Q: The target is a hydrogenase maturation protease from the Parcubacteria group.

Target sequence: MDVWIFGNPDLPEDALPLRLFNKLKKAFPHITFLFQDPLDEWDLPEKIIMIDTVKGIDAVSEFTSLEQFQAAPHVTMHDFDLGAQLAFLQKLGKLPKFVLIGVPDTLSEDRALEQVSAMLRRYVP

Starting minibinder: SSIIESSRKLFDQFIRFIRENPDKPVNTLEKIFRDLIAILRPGVETPEELRKFFEQIQEVRRVLRKQRREQGLQ

Backbone model:
């Protein structure tokens, strides 16, 4: 099972995605975690599990369609590039089924890890 | 990525999609192109970014024109 985590490794002050990535690898040694640039070419599985920051939420939340963001306009993907890539793949008819695990930018690392881990257990029993 | 780096990457992916799908109708490809522009346009804020964005758009238009001629269309 592959889980994709998005972040910008060129921003050393923004280390939370990398710290979360490293801790998740230790907690779930049977899962392959990929730290990925959203605009790189993907090997697209039939289903993608993704972790990224989402603005406008108070707790780690699940998103399974782009339309969920239109229904809640105060809730936005933090990463423009991921949002653009997903929308483009949808227009091409190449967007697979996905689960985006949205992480609030307001959570501490420990709370983010706890809530993301709980969410992952729902998909990786 | 800056918006111009992002648009460069997505337009390159679209150019590759065009070339990998020689039988896809050009009118469908032009619709997808307009949709891709609409996805990227909100991120283009400065006059310099707009100029570079337009240059990238013109490149894709040249690719689509060539594809139309290769499909025997006008």
């Amino acid at each position: 099972m592959d889980v994709w985590i998005f972040g910008n490794p060129d921003l050393p002050e923004d280390a939370l995605p990398l710290r979360l990535f490293n801790k998740l690898k230790k907690a779930f040694p049977h899962i392959t975690f990929l730290f990925q640039d959203p605009l790189d070419e993907w090997d697209l599985p039939e289903k993608i599990i993704m972790i990224d920051t989402v603005k406008g939420i108070d707790a780690v939340s699940e998103f399974t369609s782009l339309e969920q963001f239109q229904a809640a306009p105060h809730v936005t993907m933090h990463d423009f590039d991921l949002g653009a890539q997903l929308a483009f793949l949808q227009k091409l008819g190449k967007l697979p089924k996905f689960v985006l695990i949205g992480v609030p930018d307001t959570l501490s690392e420990d709370r983010a890890l706890e809530q993301v881990s709980a969410m992952l257990r729902r998909y990786v029993p | 990525s800056s918006i111009i780096e992002s648009s460069r990457k997505l337009f390159d992916q679209f150019i590759r999609f065009i070339r990998e799908n020689p039988d896809k109708p050009v009118n469908t490809l032009e619709k997808i192109f307009r949709d891709l522009i609409a996805i990227l346009r909100p991120g283009v804020e400065t006059p310099e970014e707009l100029r570079k964005f337009f240059e990238q758009i013109q490149e894709v238009r040249r690719v689509l024109r060539k594809q139309r001629r290769e499909q025997g269309l006008q």

A: All structures and binding effects described here are predicted by computation, not measured in a laboratory.

Q: What happens when the first step changes the binder's lysine 9 to arginine?

A: Lys9, in helix 1, forms a salt bridge with the target's Asp37 and rests against its Leu39. With arginine, predicted affinity rises, and this becomes the running best. Arg9 keeps both contacts and adds a salt bridge to the target's Asp40, probably because its broad guanidinium group can span both acids.

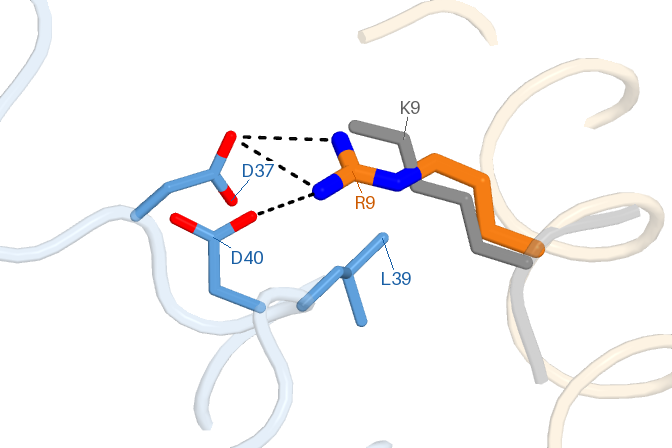
Lysine 9 to arginine, with the old side chain in gray, the new one in orange and the target's Asp37, Leu39 and Asp40 in blue. The close-ups each come from a single predicted structure, whose polar contacts are dashed; a bond that most other predictions lack is treated as absent in the text.

Q: And arginine 9 to lysine, together with aspartate 35 to glutamate?

A: Arg9 bridges those two acids, while Asp35, in helix 2, lies against the target's Lys91 and pairs with its charge. The variant is a far poorer predicted binder, with no reliable placement on the target. It differs from the starting design only by Glu35, which suggests that side-chain length matters here even when the charge is kept.

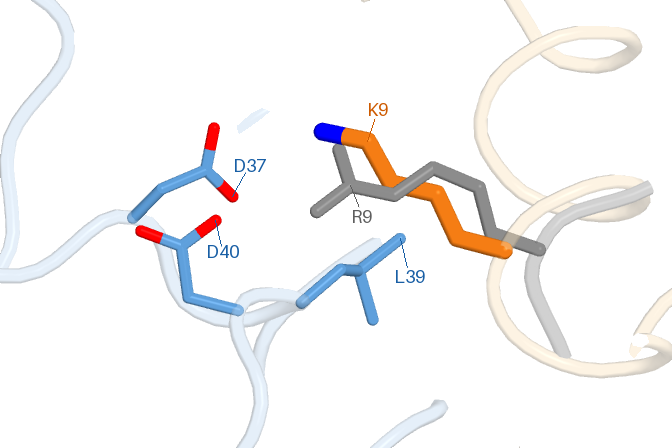
Arginine 9 to lysine, beside the target's Asp37, Leu39 and Asp40.

Q: What about arginine 19 to asparagine with phenylalanine 54 to asparagine?

A: Neither Arg19 in helix 1 nor Phe54 in helix 3 consistently touches the target. The pair is predicted to stabilize the complex and joins Arg9 in the running best. The asparagines also stay clear, though the binder's Ile3 now meets the target's Met77. Any effect seems indirect, and neither substitution can be credited alone.

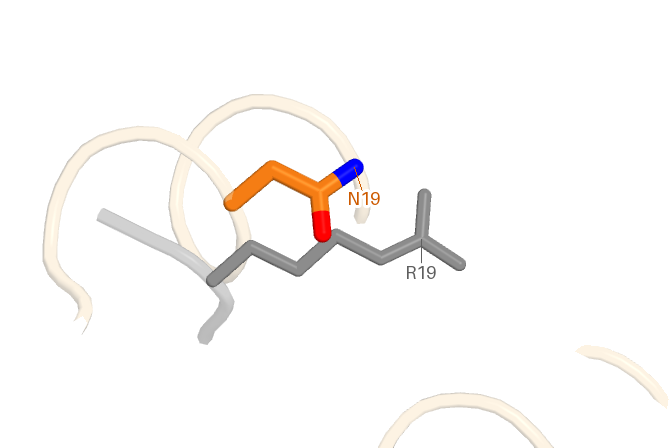
Arginine 19 to asparagine, with no target residue near enough to draw.

Q: How does leucine 36 to tryptophan fare?

A: Leu36, in helix 2, sits against the target's Phe88. Predicted affinity falls sharply, and no dependable pose emerges. The large indole ring probably overfills a space that suits leucine.

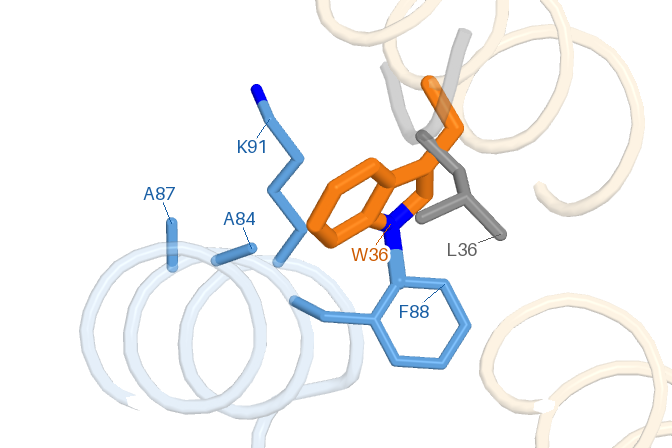
Leucine 36 to tryptophan, near the target's Ala84, Ala87, Phe88 and Lys91.

Q: Suppose the step is phenylalanine 17 to tyrosine plus leucine 36 to tyrosine?

A: Phe17, in helix 1, covers the target's Leu92 and Lys94, and Leu36 meets its Phe88. Together the substitutions are predicted to destabilize the complex greatly, leaving its arrangement uncertain. Crowding at position 36 would fit the tryptophan result, but this step cannot separate the two tyrosines.

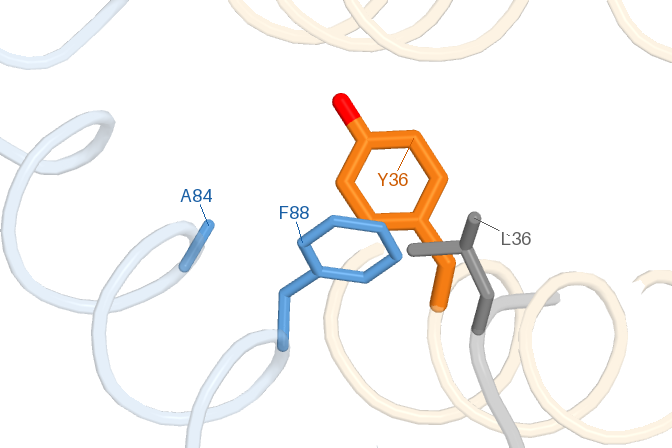
Leucine 36 to tyrosine, near the target's Ala84 and Phe88.

Q: What does phenylalanine 14 to isoleucine do?

A: Phe14, in helix 1, also leans on the target's Phe88. Predicted affinity is about the same, so the running best keeps phenylalanine. Ile14 still reaches Phe88, although the binder's Gln13 loses its hydrogen bond to the target's Gln85. A hydrophobic side chain apparently serves here without being aromatic.

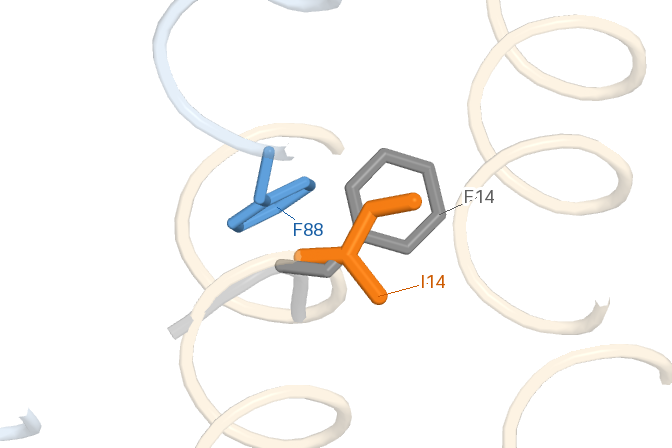
Phenylalanine 14 to isoleucine, beside the target's Phe88.

Q: Next, serine 6 to aspartate and glycine 43 to arginine?

A: Ser6, in helix 1, hydrogen-bonds to the target's Asp81, and Gly43, in helix 2, only grazes its Phe80. This is a much poorer predicted binder, with no trustworthy pose. Asp6 could repel Asp81, or Arg43 could lack room; either or both may be responsible.

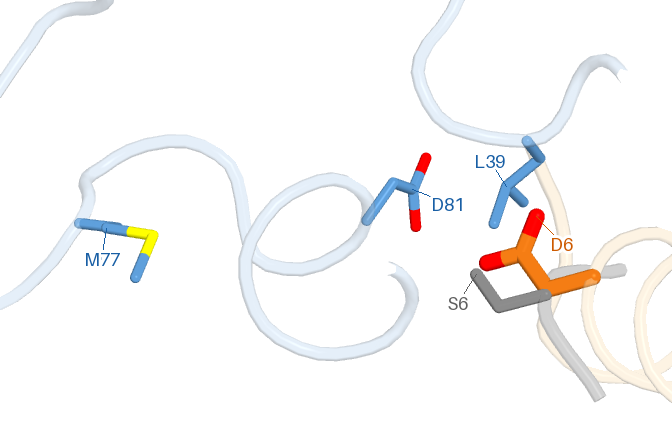
Serine 6 to aspartate, near the target's Leu39, Met77 and Asp81.

Q: What follows from arginine 9 to tryptophan?

A: In the running best, Arg9 has its two salt bridges and both touches the target's Leu39 and hydrogen-bonds to that residue's backbone. Predicted affinity falls steeply. The binder shifts, placing Trp9 against the target's Phe69 and Gln70. Its Leu10 and Gln13 lose their contacts with Leu39, and its Ile3 leaves the target's Met77. A positive charge facing the acidic loop likely helps hold helix 1 in place.

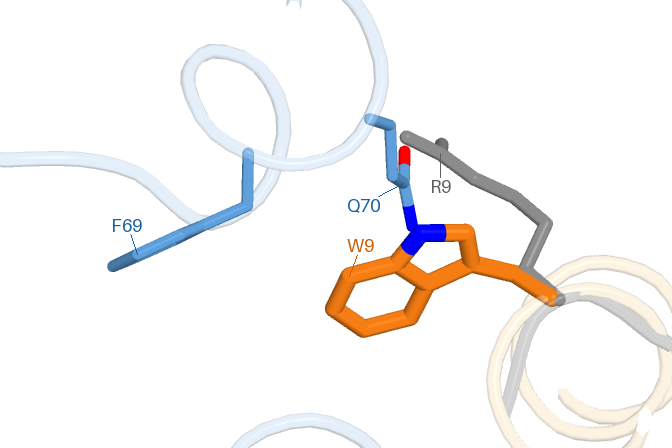
Arginine 9 to tryptophan, with the old binder laid onto the new pose near the target's Phe69 and Gln70.

Q: And phenylalanine 17 to valine with aspartate 35 to valine?

A: Phe17 lies on the target's Leu92 and Lys94, while Asp35 pairs with its Lys91. The combination is predicted to destabilize the complex severely, and the binder finds no clear position. Valine offers less reach at 17 and no charge at 35, but their shares of the loss are unknown.

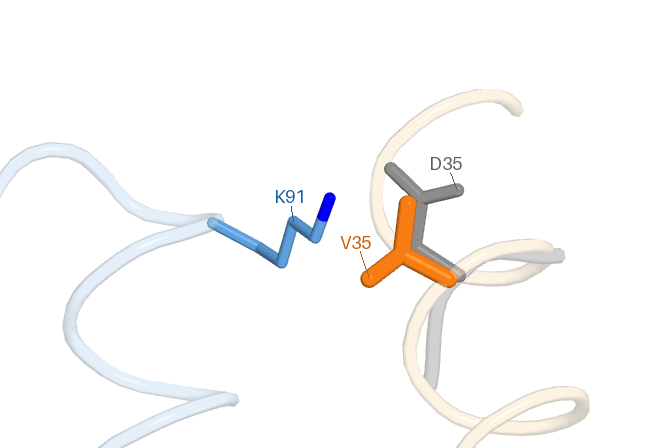
Aspartate 35 to valine, with the variant laid onto the earlier design's pose beside the target's Lys91.

Q: How about isoleucine 3 to histidine?

A: Ile3, early in helix 1, contacts the target's Met77 and Phe80. Predicted affinity hardly moves, and the substitution is not kept. His3 retains Phe80 but not Met77, while the binder's Phe14 picks up the target's Leu92. The Met77 contact therefore looks dispensable.

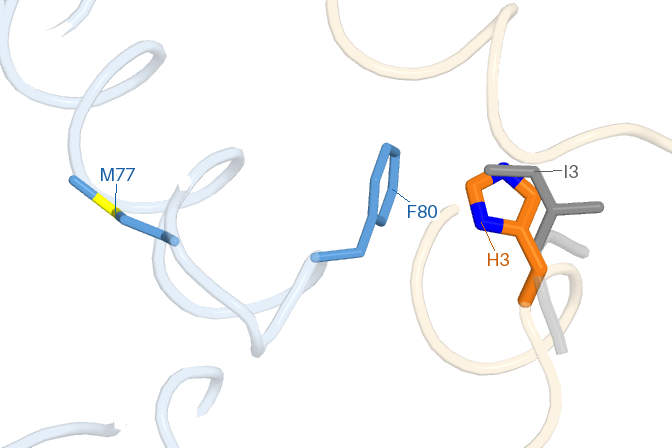
Isoleucine 3 to histidine, beside the target's Met77 and Phe80.

Q: What comes of serine 1 to phenylalanine and isoleucine 32 to arginine?

A: Ser1, at the binder's tip, hydrogen-bonds to the target's Asp81, and Ile32, in helix 2, touches its Leu92. The result is a far poorer predicted binder that cannot be placed with confidence. Phenylalanine lacks serine's hydroxyl, and arginine brings positive charge to a hydrophobic spot near the target's Lys91. Either could explain the loss.

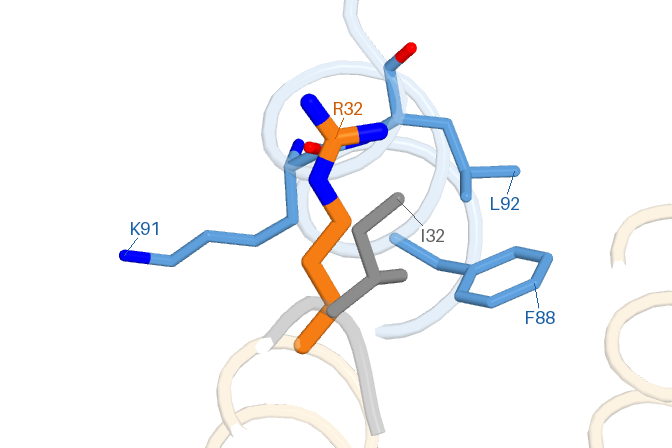
Isoleucine 32 to arginine, near the target's Phe88, Lys91 and Leu92.

Q: Then leucine 10 to alanine, paired with leucine 40 to isoleucine?

A: Leu10, in helix 1, nestles among the target's Leu39, Ala84 and Phe88. The binder's Leu40, in helix 2, just brushes the target's Phe80. Predicted affinity falls a long way, with no convincing pose. Alanine plausibly leaves a cavity mid-interface, though Ile40 may also contribute.

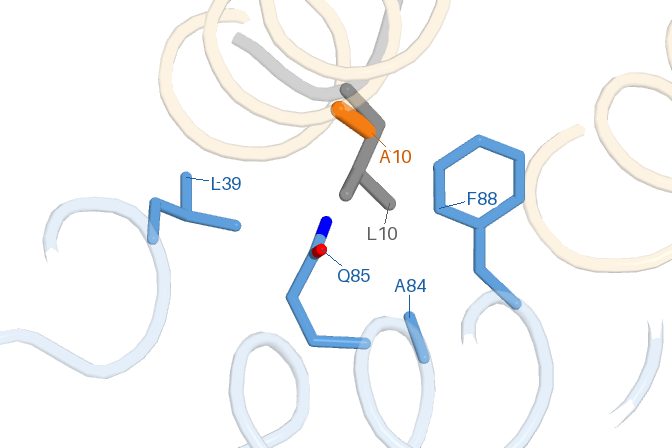
Leucine 10 to alanine, among the target's Leu39, Ala84, Gln85 and Phe88.

Q: What about the binder's isoleucine 39 to phenylalanine?

A: Ile39, in helix 2, fits against the target's Ala84 and Ala87. The substitution is predicted to destabilize the complex markedly. Phe39 keeps both alanines and adds the target's Phe80 and Gly83, and the binder's Gln13 reaches the target's Phe88. However, the binder's Leu10 loses Ala84 and its Ile3 loses the target's Met77. The ring may wedge the helices out of their fit, despite touching more itself.

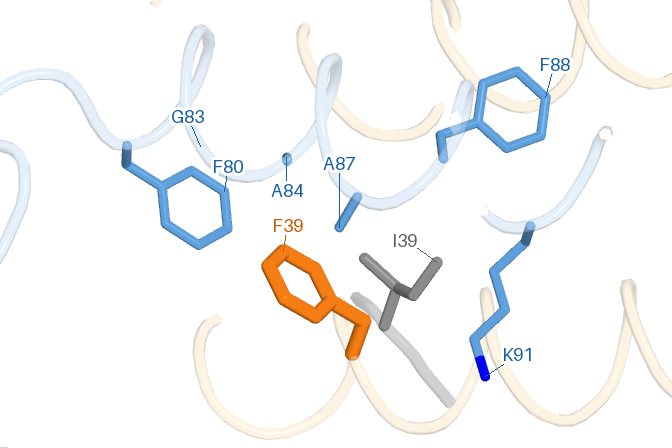
Isoleucine 39 to phenylalanine, near the target's Phe80, Gly83, Ala84 and Ala87.

Q: And arginine 9 to lysine with glutamine 58 to leucine?

A: Arg9 engages the target's Asp37, Leu39 and Asp40, whereas Gln58, in helix 3, has no lasting target contact. This variant is a poorer predicted binder. Lys9 keeps Asp37 and still touches Leu39, but loses the Asp40 bridge and the backbone hydrogen bond. Leu58 stays off the interface. The first step points to lysine as the likely cause, without clearing Leu58.

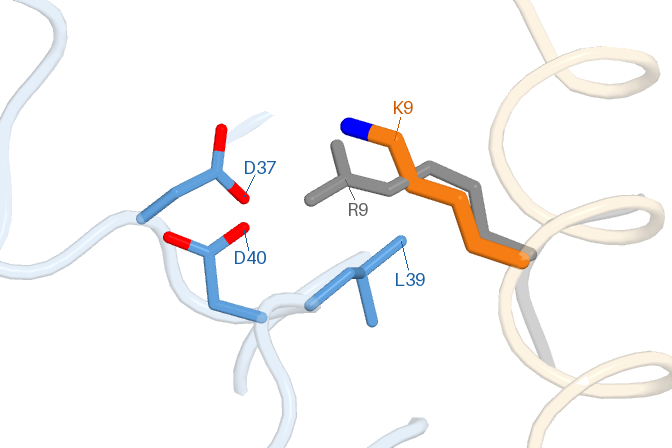
Arginine 9 to lysine, beside the target's Asp37, Leu39 and Asp40.

Q: What does leucine 10 to lysine do?

A: Leu10 fills the space between the target's Leu39, Ala84 and Phe88. The substitution is predicted to destabilize the complex strongly. Lys10 keeps Phe88 and hydrogen-bonds to the target's Gln85, but gives up Leu39 and Ala84. A few nonpolar contacts appear elsewhere, yet the binder's Ser1, Ile3 and Arg9 lose the target's Asp81, Met77 and Asp37, respectively. A charge in this hydrophobic site probably unsettles helix 1.

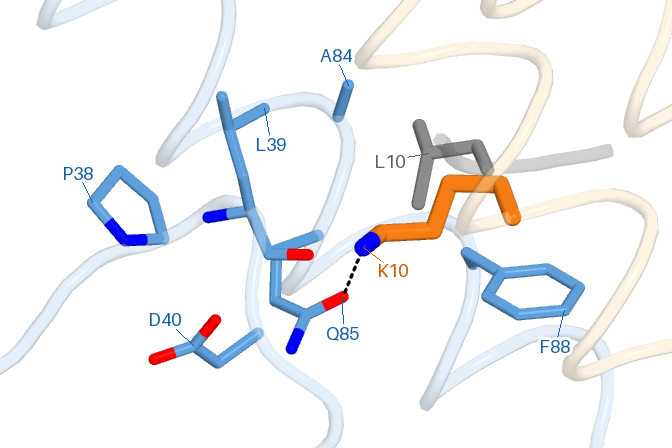
Leucine 10 to lysine, among the target's Leu39, Ala84, Gln85 and Phe88.

Q: And phenylalanine 17 to tyrosine on its own?

A: Phe17 rests on the target's Leu92 and Lys94. Predicted affinity is essentially unchanged, and the running best stands. Tyr17 holds Leu92 but not Lys94, so the added hydroxyl seems tolerated. That implicates Tyr36 in the earlier double-tyrosine result.

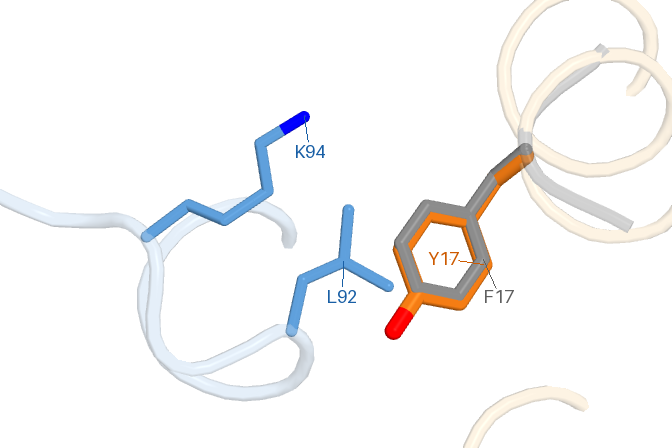
Phenylalanine 17 to tyrosine, beside the target's Leu92 and Lys94.

Q: How does serine 6 to glutamine turn out?

A: Ser6 donates a hydrogen bond to the target's Asp81. Glutamine makes a much poorer predicted binder, with no well-defined pose. Since it can also donate hydrogen bonds, its greater size is the likely problem, and size could have counted against aspartate too.

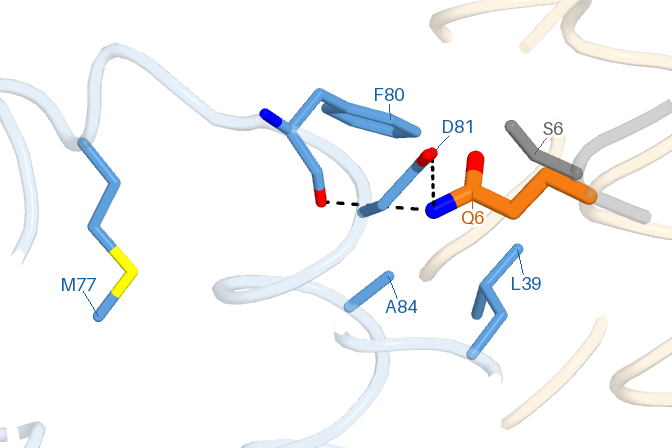
Serine 6 to glutamine, near the target's Leu39, Met77, Phe80, Asp81 and Ala84.

Q: What about glutamate 45 to lysine?

A: Glu45 sits in a binder loop without regular target contact. Predicted affinity rises, and Lys45 enters the running best. It makes no steady contact either, and the binder's Ile3 and Gln13 lose the target's Met77 and Gln85, respectively, so the contacts do not explain the gain. Longer-range attraction to the target's acidic residues is one possibility.

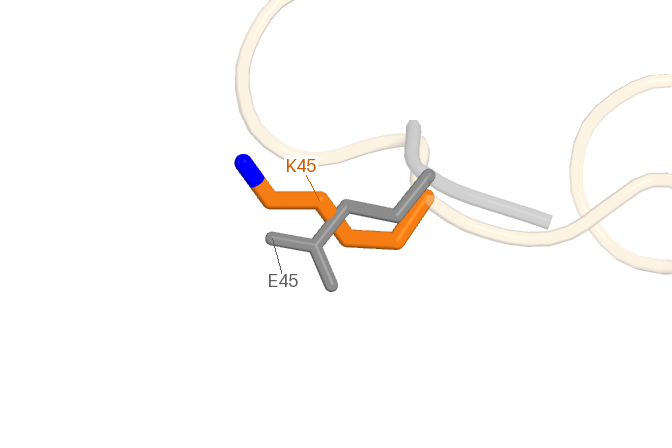
Glutamate 45 to lysine, with no target residue near enough to draw.

Q: Which design is best overall?

A: The one carrying Arg9, Asn19, Lys45 and Asn54. It is a far better predicted binder than the starting design, with a confidently modelled interface.

Final sequence: SSIIESSRRLFDQFIRFINENPDKPVNTLEKIFRDLIAILRPGVKTPEELRKFNEQIQEVRRVLRKQRREQGLQ

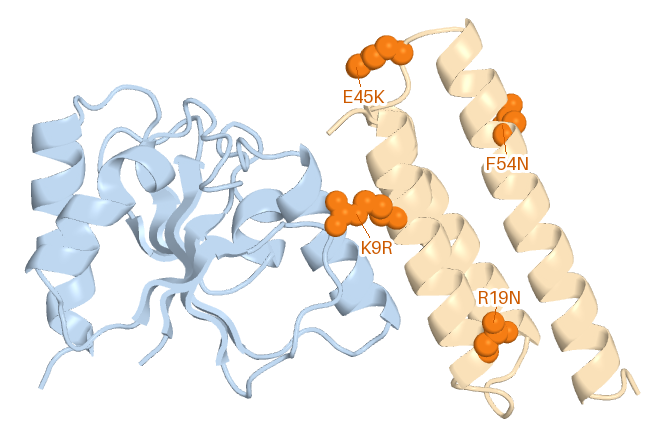
The final complex, with the target in pale blue, the binder in pale orange and the side chains that differ from the start as orange spheres.

Q: What does this target want from a binder?

A: The predictions favor a snug hydrophobic center. The binder's Leu10, Leu36 and Ile39 cover the target's Leu39, Ala84, Ala87 and Phe88, and its Phe14 and Phe17 extend that surface to the target's Leu92. Isoleucine is tolerated at 14, tyrosine at 17 and histidine at 3.

Around that center, they favor arginine at binder position 9 for the target's Asp37 and Asp40, a small serine at 6 for its Asp81, and aspartate at 35 for its Lys91. The binder's Ser1, Gln13 and Arg16 also make polar contacts, with the target's Asp81, Leu39 backbone and Glu41, respectively, though none is tested alone. Away from the interface, Lys45 and the Asn19 and Asn54 pair are favored for unclear reasons.

The predictions argue against aromatic rings at binder positions 9, 36 and 39, lysine at 10, and longer side chains at 6 and 35.